Side-chain swaps in an antibody Fv against a bacterial cupin protein

The target was a bacterial cupin domain-containing protein: MDIKTVADLATYSSEKMKKVGLFSTARVANDLYCLEPGQAQKAHAHDGEDKVYYVLEGAGTVVVGNEESAIAAGQIVIAPAGVSHGITNGASGRMKVLVFMAPNAHFEGGHGHKHGAGCDHGHGHGHGHGHRH

The starting Fv, with heavy (HC) and light (LC) chains each numbered sequentially, was: VH: QVQLQQSGPRLVRPSQTLSLTCAISGDSINSKKSTWSWIRQSPSRGLEWLGLTYSMSSSSNDYAVSVKSRITVNPDTSRNQFTLQLNSVTPEDTALYYCARSKDDEDDPSYEFDYWGQGTLVTVSS VL: QSALTQPASVSGSPGQSITISCTGTSSDVGGLNYVSWYQQHPDKAPKVLLYEVNKRPSGVSSRFSGSKSGNTASLTISGLQAEDQADYHCSSFTSINTLVFGGGTKLTVL

Folding the sequences together gives this model.
């Protein structure tokens, strides 16, 4: 059993929003997004996975498809698979967002070994979503 | 090394569809590191971002509020190009149209447009 | 009407520094750190000078610098040169996931 204290894991960068990986399985990815004022996860879409934003701290604006709303600590929203979504911190304080993605479209197939040295080039194999599709 | 070459008609009648094509060389429409936009420029409104494609289905694209009901941007992977369709045009859609590339970073469009097409002046009139 | 406000024109002499302003709202320039600046010479496409307020792409001169305060972003061009004569456009990402541009500023080098 792996218990994490989210407050101890939060980390911020002045360069861009930080994504802190919490758990990753074939069925779910769970991240913590840490946003300084003025930072955002700009709108994007995921094939085949739903994304849930739960705001732990702070406030901002969330967009799901053609709809936008203010969102603050204690509020939760889902972006269904294939729907454009993003979240911005336009407030003066820091923002923490607990993020779930299910199923985990970036899971690397669950096998315990890498194939030979240097074989991972040419396809997206990070998580925290560096892709558009 | 990246080049964007535009093509399409330069005169369109009101109520018709404006259709433009942007052919890409030196990069791929399927690149996970790029997104592809249409931007227009007019004397009265300056530059206007119209929308972009993530090279998925056009239903996942992001479009500007002002044109959202009339616009479609379509990737074409077999020809390494993308198109703009703007329906029901009026003379107010007369503008210089550009296609542009922006870099993506970790599923996060930058809106830093580093490569632009040559521009296509489209006139909408009777 | 442009979503962001820029002066219509500015001028300066070679060797001087000039500043071009770009004013928006708390929903764009003020609240987010995604302001870009573009230079456009006559009959040419825009060329990016700065992104994310003050970051320069590779190959852009350090004479171009950016900042913001409140709802106003600024482009500063130091050591002004004749080839800097161009139109300058700002843009900002918005809290509703759109991109907006300023109306543009014509810079004249005297």
């Amino acid at each position: 059993m792996d218990i994490k204290t989210v407050a101890d894991l939060a980390t911020y960068s002045s360069e861009k929003m930080k994504k802190v990986g919490l758990f990753s399985t074939a069925r779910v990815a769970n991240d913590l997004y840490c946003l300084e004022p003025g930072q955002a996860q700009k709108a994007h879409a995921h094939d085949g996975e739903d994304k849930v934003y739960y705001v732990l701290e702070g406030a901002g604006t969330v967009v799901v498809g053609n709809e936008e709303s203010a969102i603050a600590a204690g509020q939760i929203v889902i972006a269904p698979a294939g729907v454009s979504h993003g979240i911005t911190n336009g407030a003066s304080g820091r923002m923490k967002v607990l993020v779930f993605m299910a199923p985990n479209a970036h899971f690397e197939g669950g096998h315990g070994h890498k194939h030979g040295a240097g074989c991972d080039h040419g396809h997206g194999h990070g998580h925290g979503h560096g892709h558009r599709h | 090394q990246v080049q964007l070459q535009q093509s399409g008609p330069r005169l369109v009648r009101p109520s018709q569809t404006l259709s433009l094509t942007c052919a890409i060389s030196g990069d791929s429409i399927n690149s996970k590191k790029s997104t592809w936009s249409w931007i227009r420029q007019s004397p009265s409104r300056g530059l206007e971002w119209l929308g972009l494609t993530y090279s998925m289905s056009s239903s996942s694209n992001d479009y500007a509020v002002s044109v959202k009901s009339r616009i479609t941007v379509n990737p074409d992977t077999s020809r390494n190009q993308f198109t703009l369709q703007l329906n029901s045009v009026t003379p107010e859609d007369t503008a210089l149209y550009y296609c542009a590339r922006s870099k993506d970073d970790e599923d996060d469009p930058s809106y830093e447009f580093d490569y632009w097409g040559q521009g296509t002046l489209v006139t909408v009139s009777s | 009407q442009s979503a962001l406000t820029q002066p219509a024109s500015v001028s300066g002499s070679p060797g001087q520094s000039i500043t071009i302003s770009c004013t928006g709202t708390s929903s764009d320039v003020g609240g987010l750190n995604y302001v870009s600046w573009y230079q456009q010479h006559p009959d040419k496409a825009p060329k990016v000078l700065l992104y994310e307020v003050n970051k320069r792409p590779s190959g852009v001169s350090s004479r171009f610098s950016g900042s913001k305060s409140g709802n106003t972003a600024s482009l500063t061009i130091s050591g002004l040169q004749a080839e800097d004569q161009a139109d300058y456009h700002c843009s900002s990402f918005t809290s509703i996931n759109t991109l907006v541009f300023g109306g543009g500023t014509k810079l004249t080098v005297l």

All structures and outcomes described here were computed, and none was measured in an experiment.

The first candidate, LC p.Tyr34Val in CDR-L1, was predicted to bind more weakly than the starting design, which remained the reference (the best design so far, on which each candidate was built). The tyrosine had rested against target Gln39 and Ala40 and hydrogen-bonded to the Ala40 backbone. Valine has neither the reach nor the hydroxyl for this, a likely cause, although the new complex could not be modelled reliably.

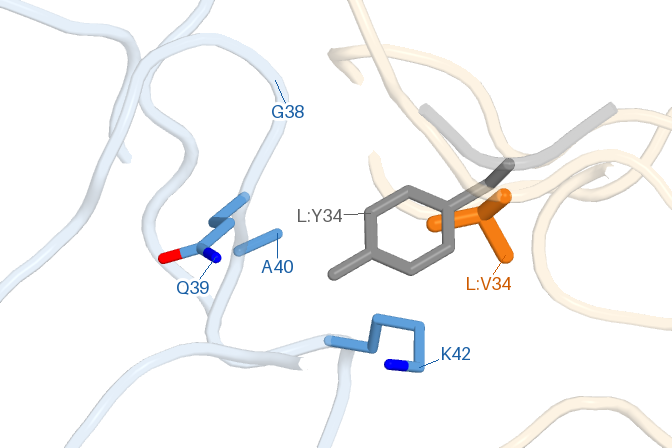
LC p.Tyr34Val, with the old side chain in gray, the new one in orange, and target Gly38, Gln39, Ala40 and Lys42 in blue. Only one of the repeated predictions is pictured each time, with dashes for its possible hydrogen bonds; the text goes by what most predictions agree on, which may be fewer bonds.

The double swap HC p.Tyr54His/LC p.Asn33His, in CDR-H2 and CDR-L1, was predicted to impair binding greatly. HC Tyr54 had hydrogen-bonded to the backbone of target Ala43 and leaned on target His44 and Arg132, while LC Asn33 had hydrogen-bonded to the target backbone at Pro37 and Gly38. Histidine may not reproduce either geometry, but no dependable pose emerged, and the blame could not be divided between the swaps.

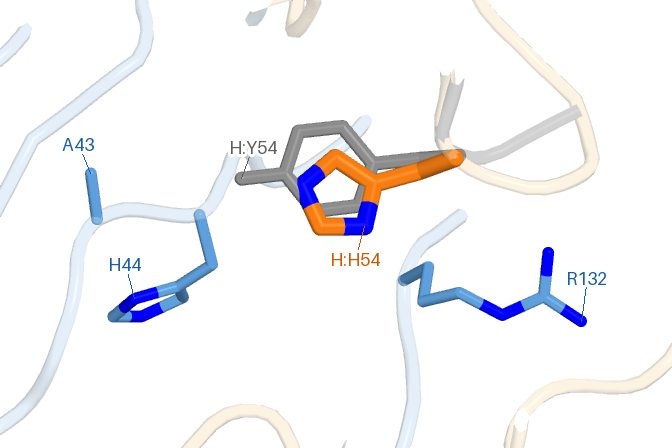
HC p.Tyr54His, overlaid on the reference pose, with target Ala43, His44 and Arg132.

With LC p.Tyr34Lys, the Fv was predicted to bind far more weakly. Its placement was uncertain, but lysine puts a flexible, charged chain where a flat ring had covered target Gln39 and Ala40. Taken with the valine result, this suggested that neither length nor hydrophobicity alone could stand in for tyrosine.

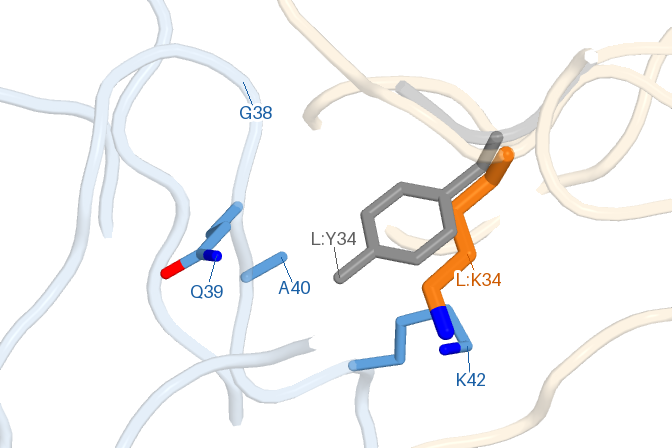
LC p.Tyr34Lys, overlaid on the reference pose, with target Gly38, Gln39, Ala40 and Lys42.

In CDR-H1, HC p.Lys33Glu was predicted to impair binding. The lysine had made no lasting contact with the target, and the candidate gave no trustworthy pose, so contacts did not explain the result. Reversing a charge might act indirectly, through loop shape or longer-range electrostatics.

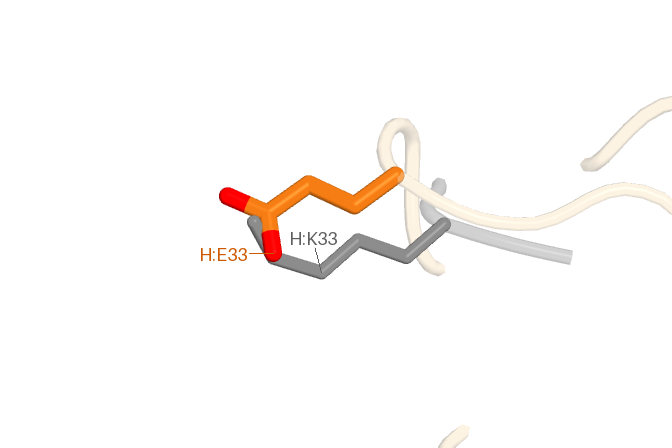
HC p.Lys33Glu, with no target residue near enough to be drawn.

The CDR-L1 candidate LC p.Leu32Ile was predicted to bind much more weakly. Leucine had nestled against Gly38 and Thr88, both in strands of the target, and the isoleucine's contacts could not be established. The two residues are equal in size, but isoleucine branches nearer the backbone, so the site appeared sensitive to shape.

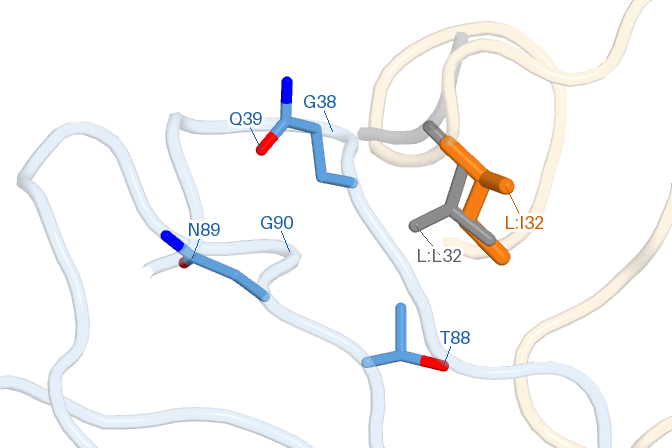
LC p.Leu32Ile beside target Gly38, Gln39, Thr88, Asn89 and Gly90.

Swapping LC p.Lys55Arg in CDR-L2 left predicted binding about the same. Lysine had hydrogen-bonded to the backbone of target Glu15, whereas arginine only grazed that residue. The Fv also shifted, adding hydrogen bonds from LC Gly31 and LC Asn97 to the backbones of target Gly38 and Ala43, respectively. Gains and losses may have cancelled, and the reference kept its lysine.

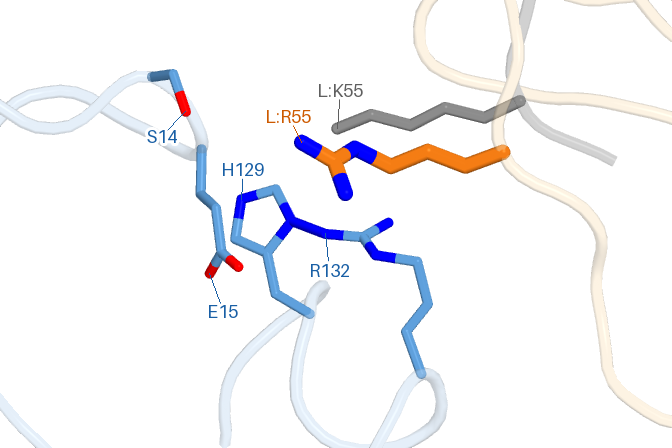
LC p.Lys55Arg with target Ser14, Glu15, His129 and Arg132.

Combined, LC p.Tyr34Val/LC p.Lys55Asn were predicted to impair binding severely. The candidate, which could not be placed with confidence, lacked the side chains that had bonded to the target backbone at Ala40 and Glu15. Because the valine alone had cost less, the shorter, uncharged asparagine probably added to the damage in this setting.

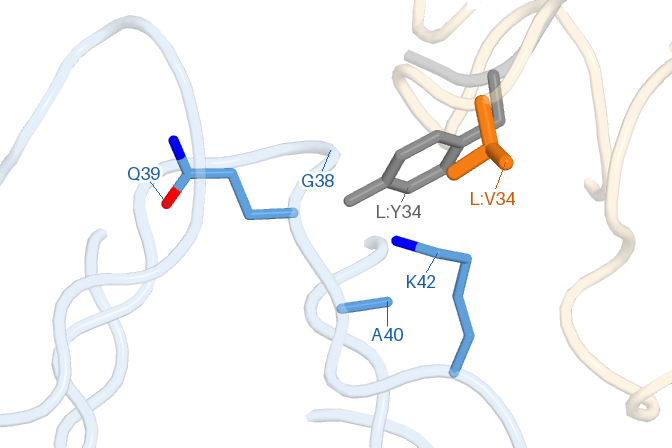
LC p.Tyr34Val from the double swap, with target Gly38, Gln39, Ala40 and Lys42.

A candidate carrying LC p.Leu32Asn was predicted to bind far more weakly. Asparagine resembles leucine in outline but ends in a polar amide, which is costly to bury without hydrogen-bond partners. It plausibly suited the spot against target Gly38 and Thr88 poorly, though there was no reliable structure to check.

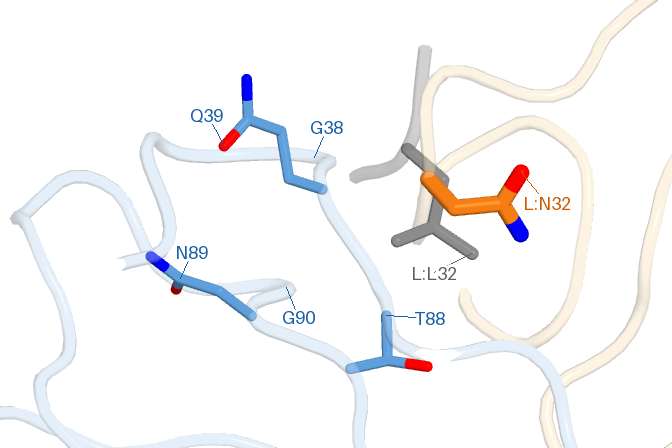
LC p.Leu32Asn near target Gly38, Gln39, Thr88, Asn89 and Gly90.

One position earlier in CDR-L1, LC p.Gly31Ser was predicted to impair binding sharply. The glycine had only brushed target Gly38, Asn89 and Gly90, and the new pose was unresolved. A glycine can matter despite such light contact, because it fits where side chains cannot and allows unusual backbone angles.

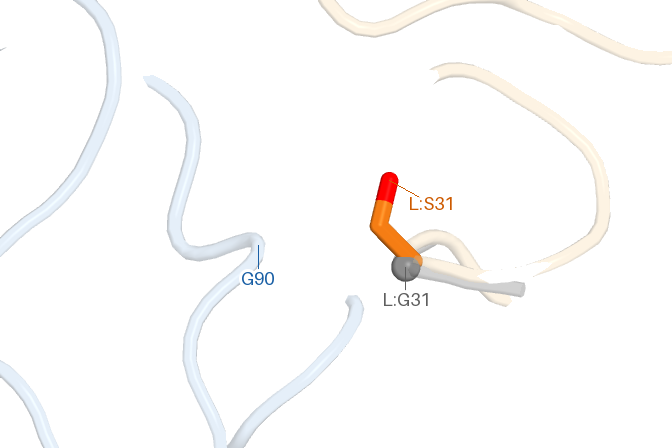
LC p.Gly31Ser next to target Gly90.

With LC p.Ile96Leu in CDR-L3, the Fv was predicted to bind more weakly. Both side chains lay against target Glu68, but the pose moved. LC Gly31 and LC Asn97 gained hydrogen bonds to the target backbone, while LC Leu32 lost its packing against target Thr88. That loss may have outweighed the new bonds, which would fit the sensitivity already seen at LC Leu32.

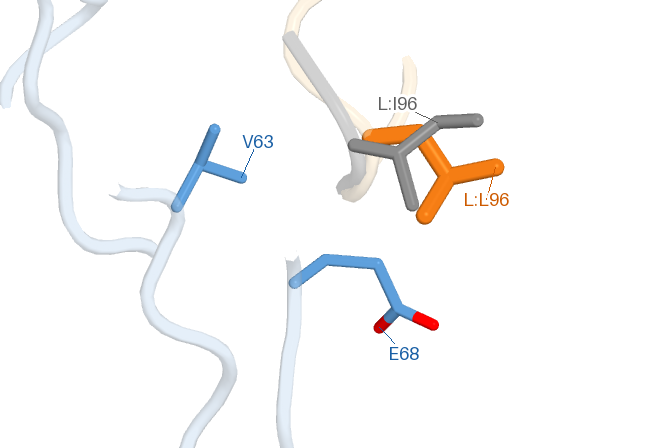
LC p.Ile96Leu with target Val63 and Glu68.

The candidate LC p.Gly31Tyr was predicted to bind much more weakly. It put a large ring where CDR-L1 had passed close to target Asn89 and Gly90, and it yielded no credible pose. Since even the small serine had been costly, the position seemed to need glycine's lack of bulk or its backbone freedom.

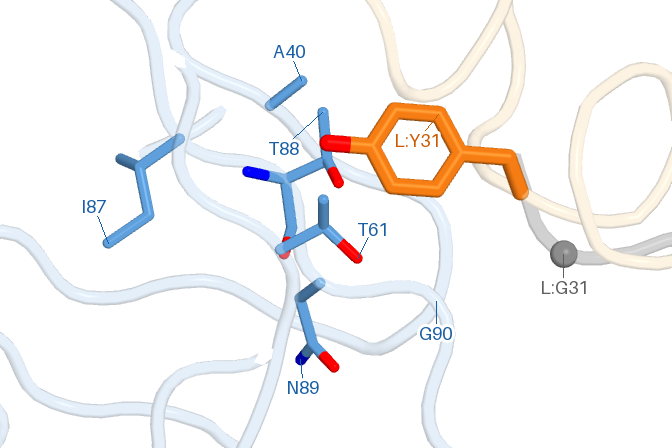
LC p.Gly31Tyr, overlaid on the reference pose, with target Ala40, Thr61 and Ile87 through Gly90.

In CDR-H2, HC p.Tyr54Ser was predicted to improve binding, and this candidate became the reference. Serine gave up the tyrosine's contacts with target Ala43, His44 and Arg132 and made no stable ones itself. As the Fv repositioned, however, the backbone of HC Asp107 hydrogen-bonded to target His44, HC Pro109 settled against target Ala43, and LC Asn97 bonded to that alanine's backbone. The benefit probably came from this resettling along the target loop.

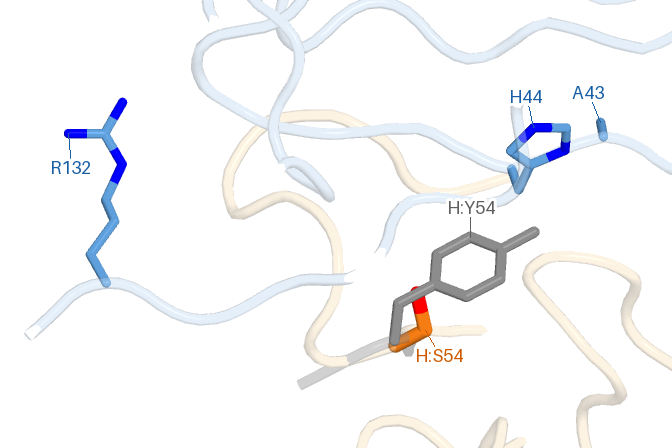
HC p.Tyr54Ser with target Ala43, His44 and Arg132.

Added to the new reference, HC p.Met56Ser in the same CDR made essentially no difference to predicted binding. Methionine had been lying against target His46, and serine instead hydrogen-bonded to the backbone of target Ala45. Packing was apparently traded for a polar contact of similar worth, and the swap was not carried forward.

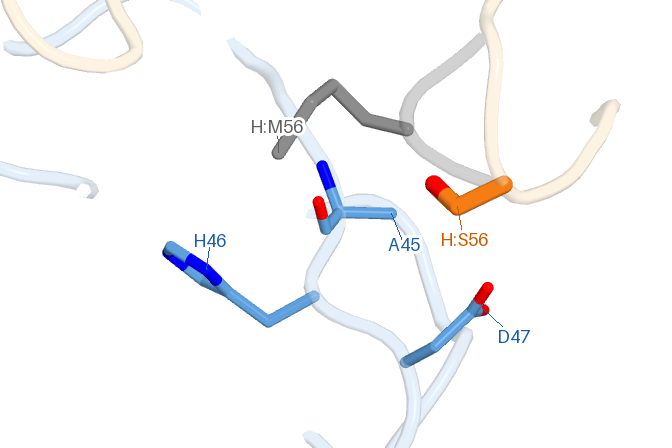
HC p.Met56Ser, with the reference overlaid on the new pose, beside target Ala45, His46 and Asp47.

Back in CDR-L1, LC p.Leu32Tyr was predicted to impair binding greatly. The complex was too uncertain to interpret, but the ring may have been too large for the space by target Gly38 and Thr88. Differently branched, polar and aromatic replacements had all fared badly, pointing to a close fit for leucine.

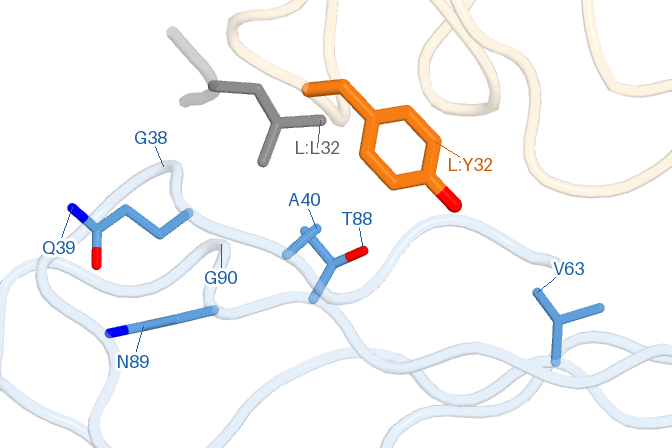
LC p.Leu32Tyr among target residues including Gly38, Ala40, Val63 and Thr88.

The CDR-L3 candidate LC p.Phe93Tyr was predicted to bind more tightly and became the reference, with HC Ser54 retained. The ring still lay against target Lys42, and the residue now also hydrogen-bonded to the backbone of target Ala43, a bond that LC Asn97 gave up. In the adjusted pose, LC Tyr34 reached target Lys42, HC Lys68 packed against target Asn66, and the backbone of HC Ser58 bonded to target Asp47. The added hydroxyl likely helped by supplying a polar anchor without sacrificing the ring's packing.

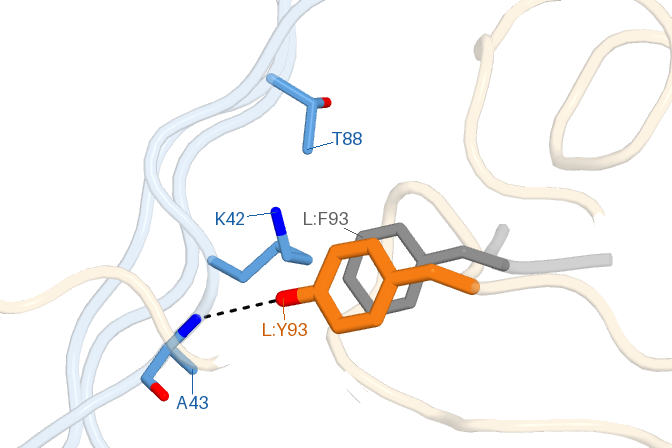
LC p.Phe93Tyr with target Lys42, Ala43 and Thr88.

With HC p.Asp107Tyr in CDR-H3, the Fv was predicted to bind more weakly than that reference. The aspartate had sat against target His44, with its backbone hydrogen-bonded to target Gln41 and His44. Tyrosine lay against target His106 instead. The pose changed too, breaking hydrogen bonds from HC Met56 and HC Ser57 to target Asp47 and from HC Glu106 to target Lys19. The bulky ring seemed to disturb a wider polar network, and the aspartate was kept.

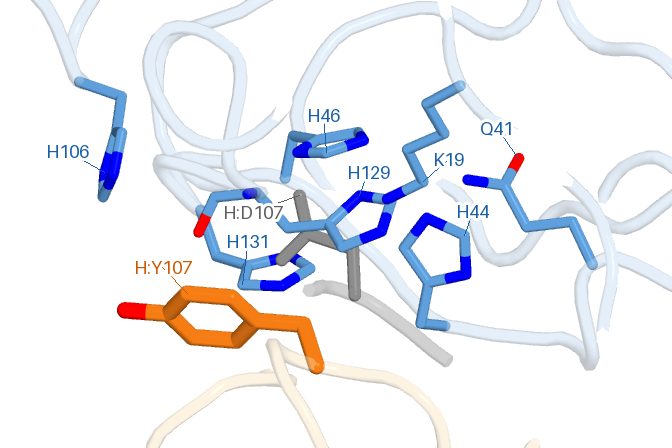
HC p.Asp107Tyr with target residues including Lys19, Gln41, His44 and His106.

The pair HC p.Ser54Tyr/HC p.Lys103Glu, in CDR-H2 and CDR-H3, was predicted to improve binding, and both swaps were kept. Where serine had made no stable contact, the restored tyrosine hydrogen-bonded to the backbone of target Ala43 and lay along Ala43, His44 and Ala45. With a shift in pose, HC Met56 gained packing against target Ala45 and Asp47 but lost its backbone bond to Asp47, and HC Ser57 lost its contacts with both.

HC position 103 held no steady contact as either lysine or glutamate, so any effect there was presumably indirect, perhaps through loop shape or charge. Neither swap could be credited alone. Serine had earlier outranked tyrosine at HC position 54, so either the preference depended on the surrounding sequence or the glutamate more than covered the tyrosine's cost.

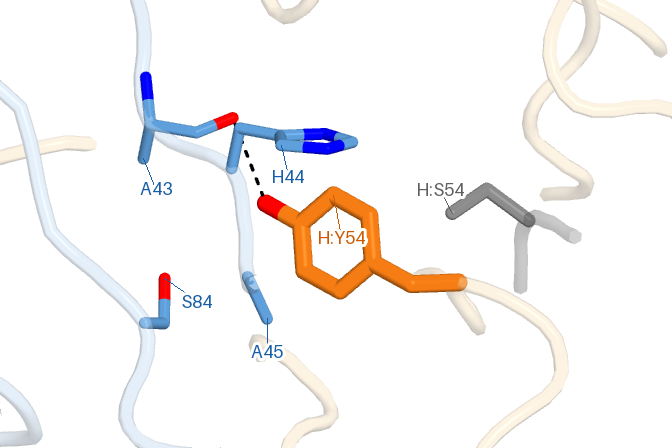
HC p.Ser54Tyr with target Ala43, His44, Ala45 and Ser84.

This candidate was the best of the series and was predicted, with a confidently modelled interface, to bind far more tightly than the start. Its only net changes were HC p.Lys103Glu/LC p.Phe93Tyr: VH: QVQLQQSGPRLVRPSQTLSLTCAISGDSINSKKSTWSWIRQSPSRGLEWLGLTYSMSSSSNDYAVSVKSRITVNPDTSRNQFTLQLNSVTPEDTALYYCARSEDDEDDPSYEFDYWGQGTLVTVSS VL: QSALTQPASVSGSPGQSITISCTGTSSDVGGLNYVSWYQQHPDKAPKVLLYEVNKRPSGVSSRFSGSKSGNTASLTISGLQAEDQADYHCSSYTSINTLVFGGGTKLTVL

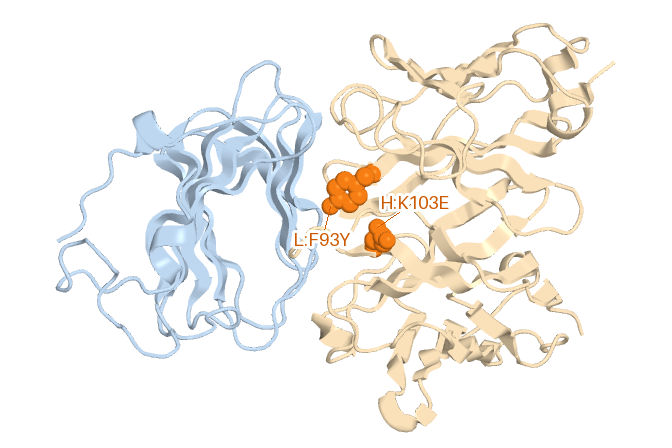
The whole final complex, with the target in pale blue, the Fv in pale orange, and the side chains that differ from the start as orange spheres.

Overall, the predictions favored a binder that followed the target from Pro37 to Asp47, combining close packing with hydrogen bonds to its backbone. Tyrosine did both jobs at LC positions 34 and 93, lying against target Lys42 and bonding to Ala40 and Ala43, respectively. Near target Gly38 and Thr88, the predictions favored glycine at LC position 31 and leucine at 32, beside the backbone-binding LC Asn33. Isoleucine was preferred to leucine at LC position 96, against target Glu68.

The best model also had an acidic CDR-H3, with HC Asp105 and Asp108 forming salt bridges to target Lys16 and Lys42, and HC Asp104 and Asp107 bonding to target His44, although only Asp107 among these was varied. There was more latitude at LC position 55, where lysine or arginine served near target Glu15, and at HC position 56, where methionine or serine did. Both serine and tyrosine at HC position 54 appeared in candidates predicted to bind more tightly, the tyrosine together with HC Glu103. The predictions disfavored adding a side chain at LC Gly31, reshaping LC Leu32, removing the ring of LC Tyr34, placing a ring at HC Asp107 and reversing the charge of HC Lys33.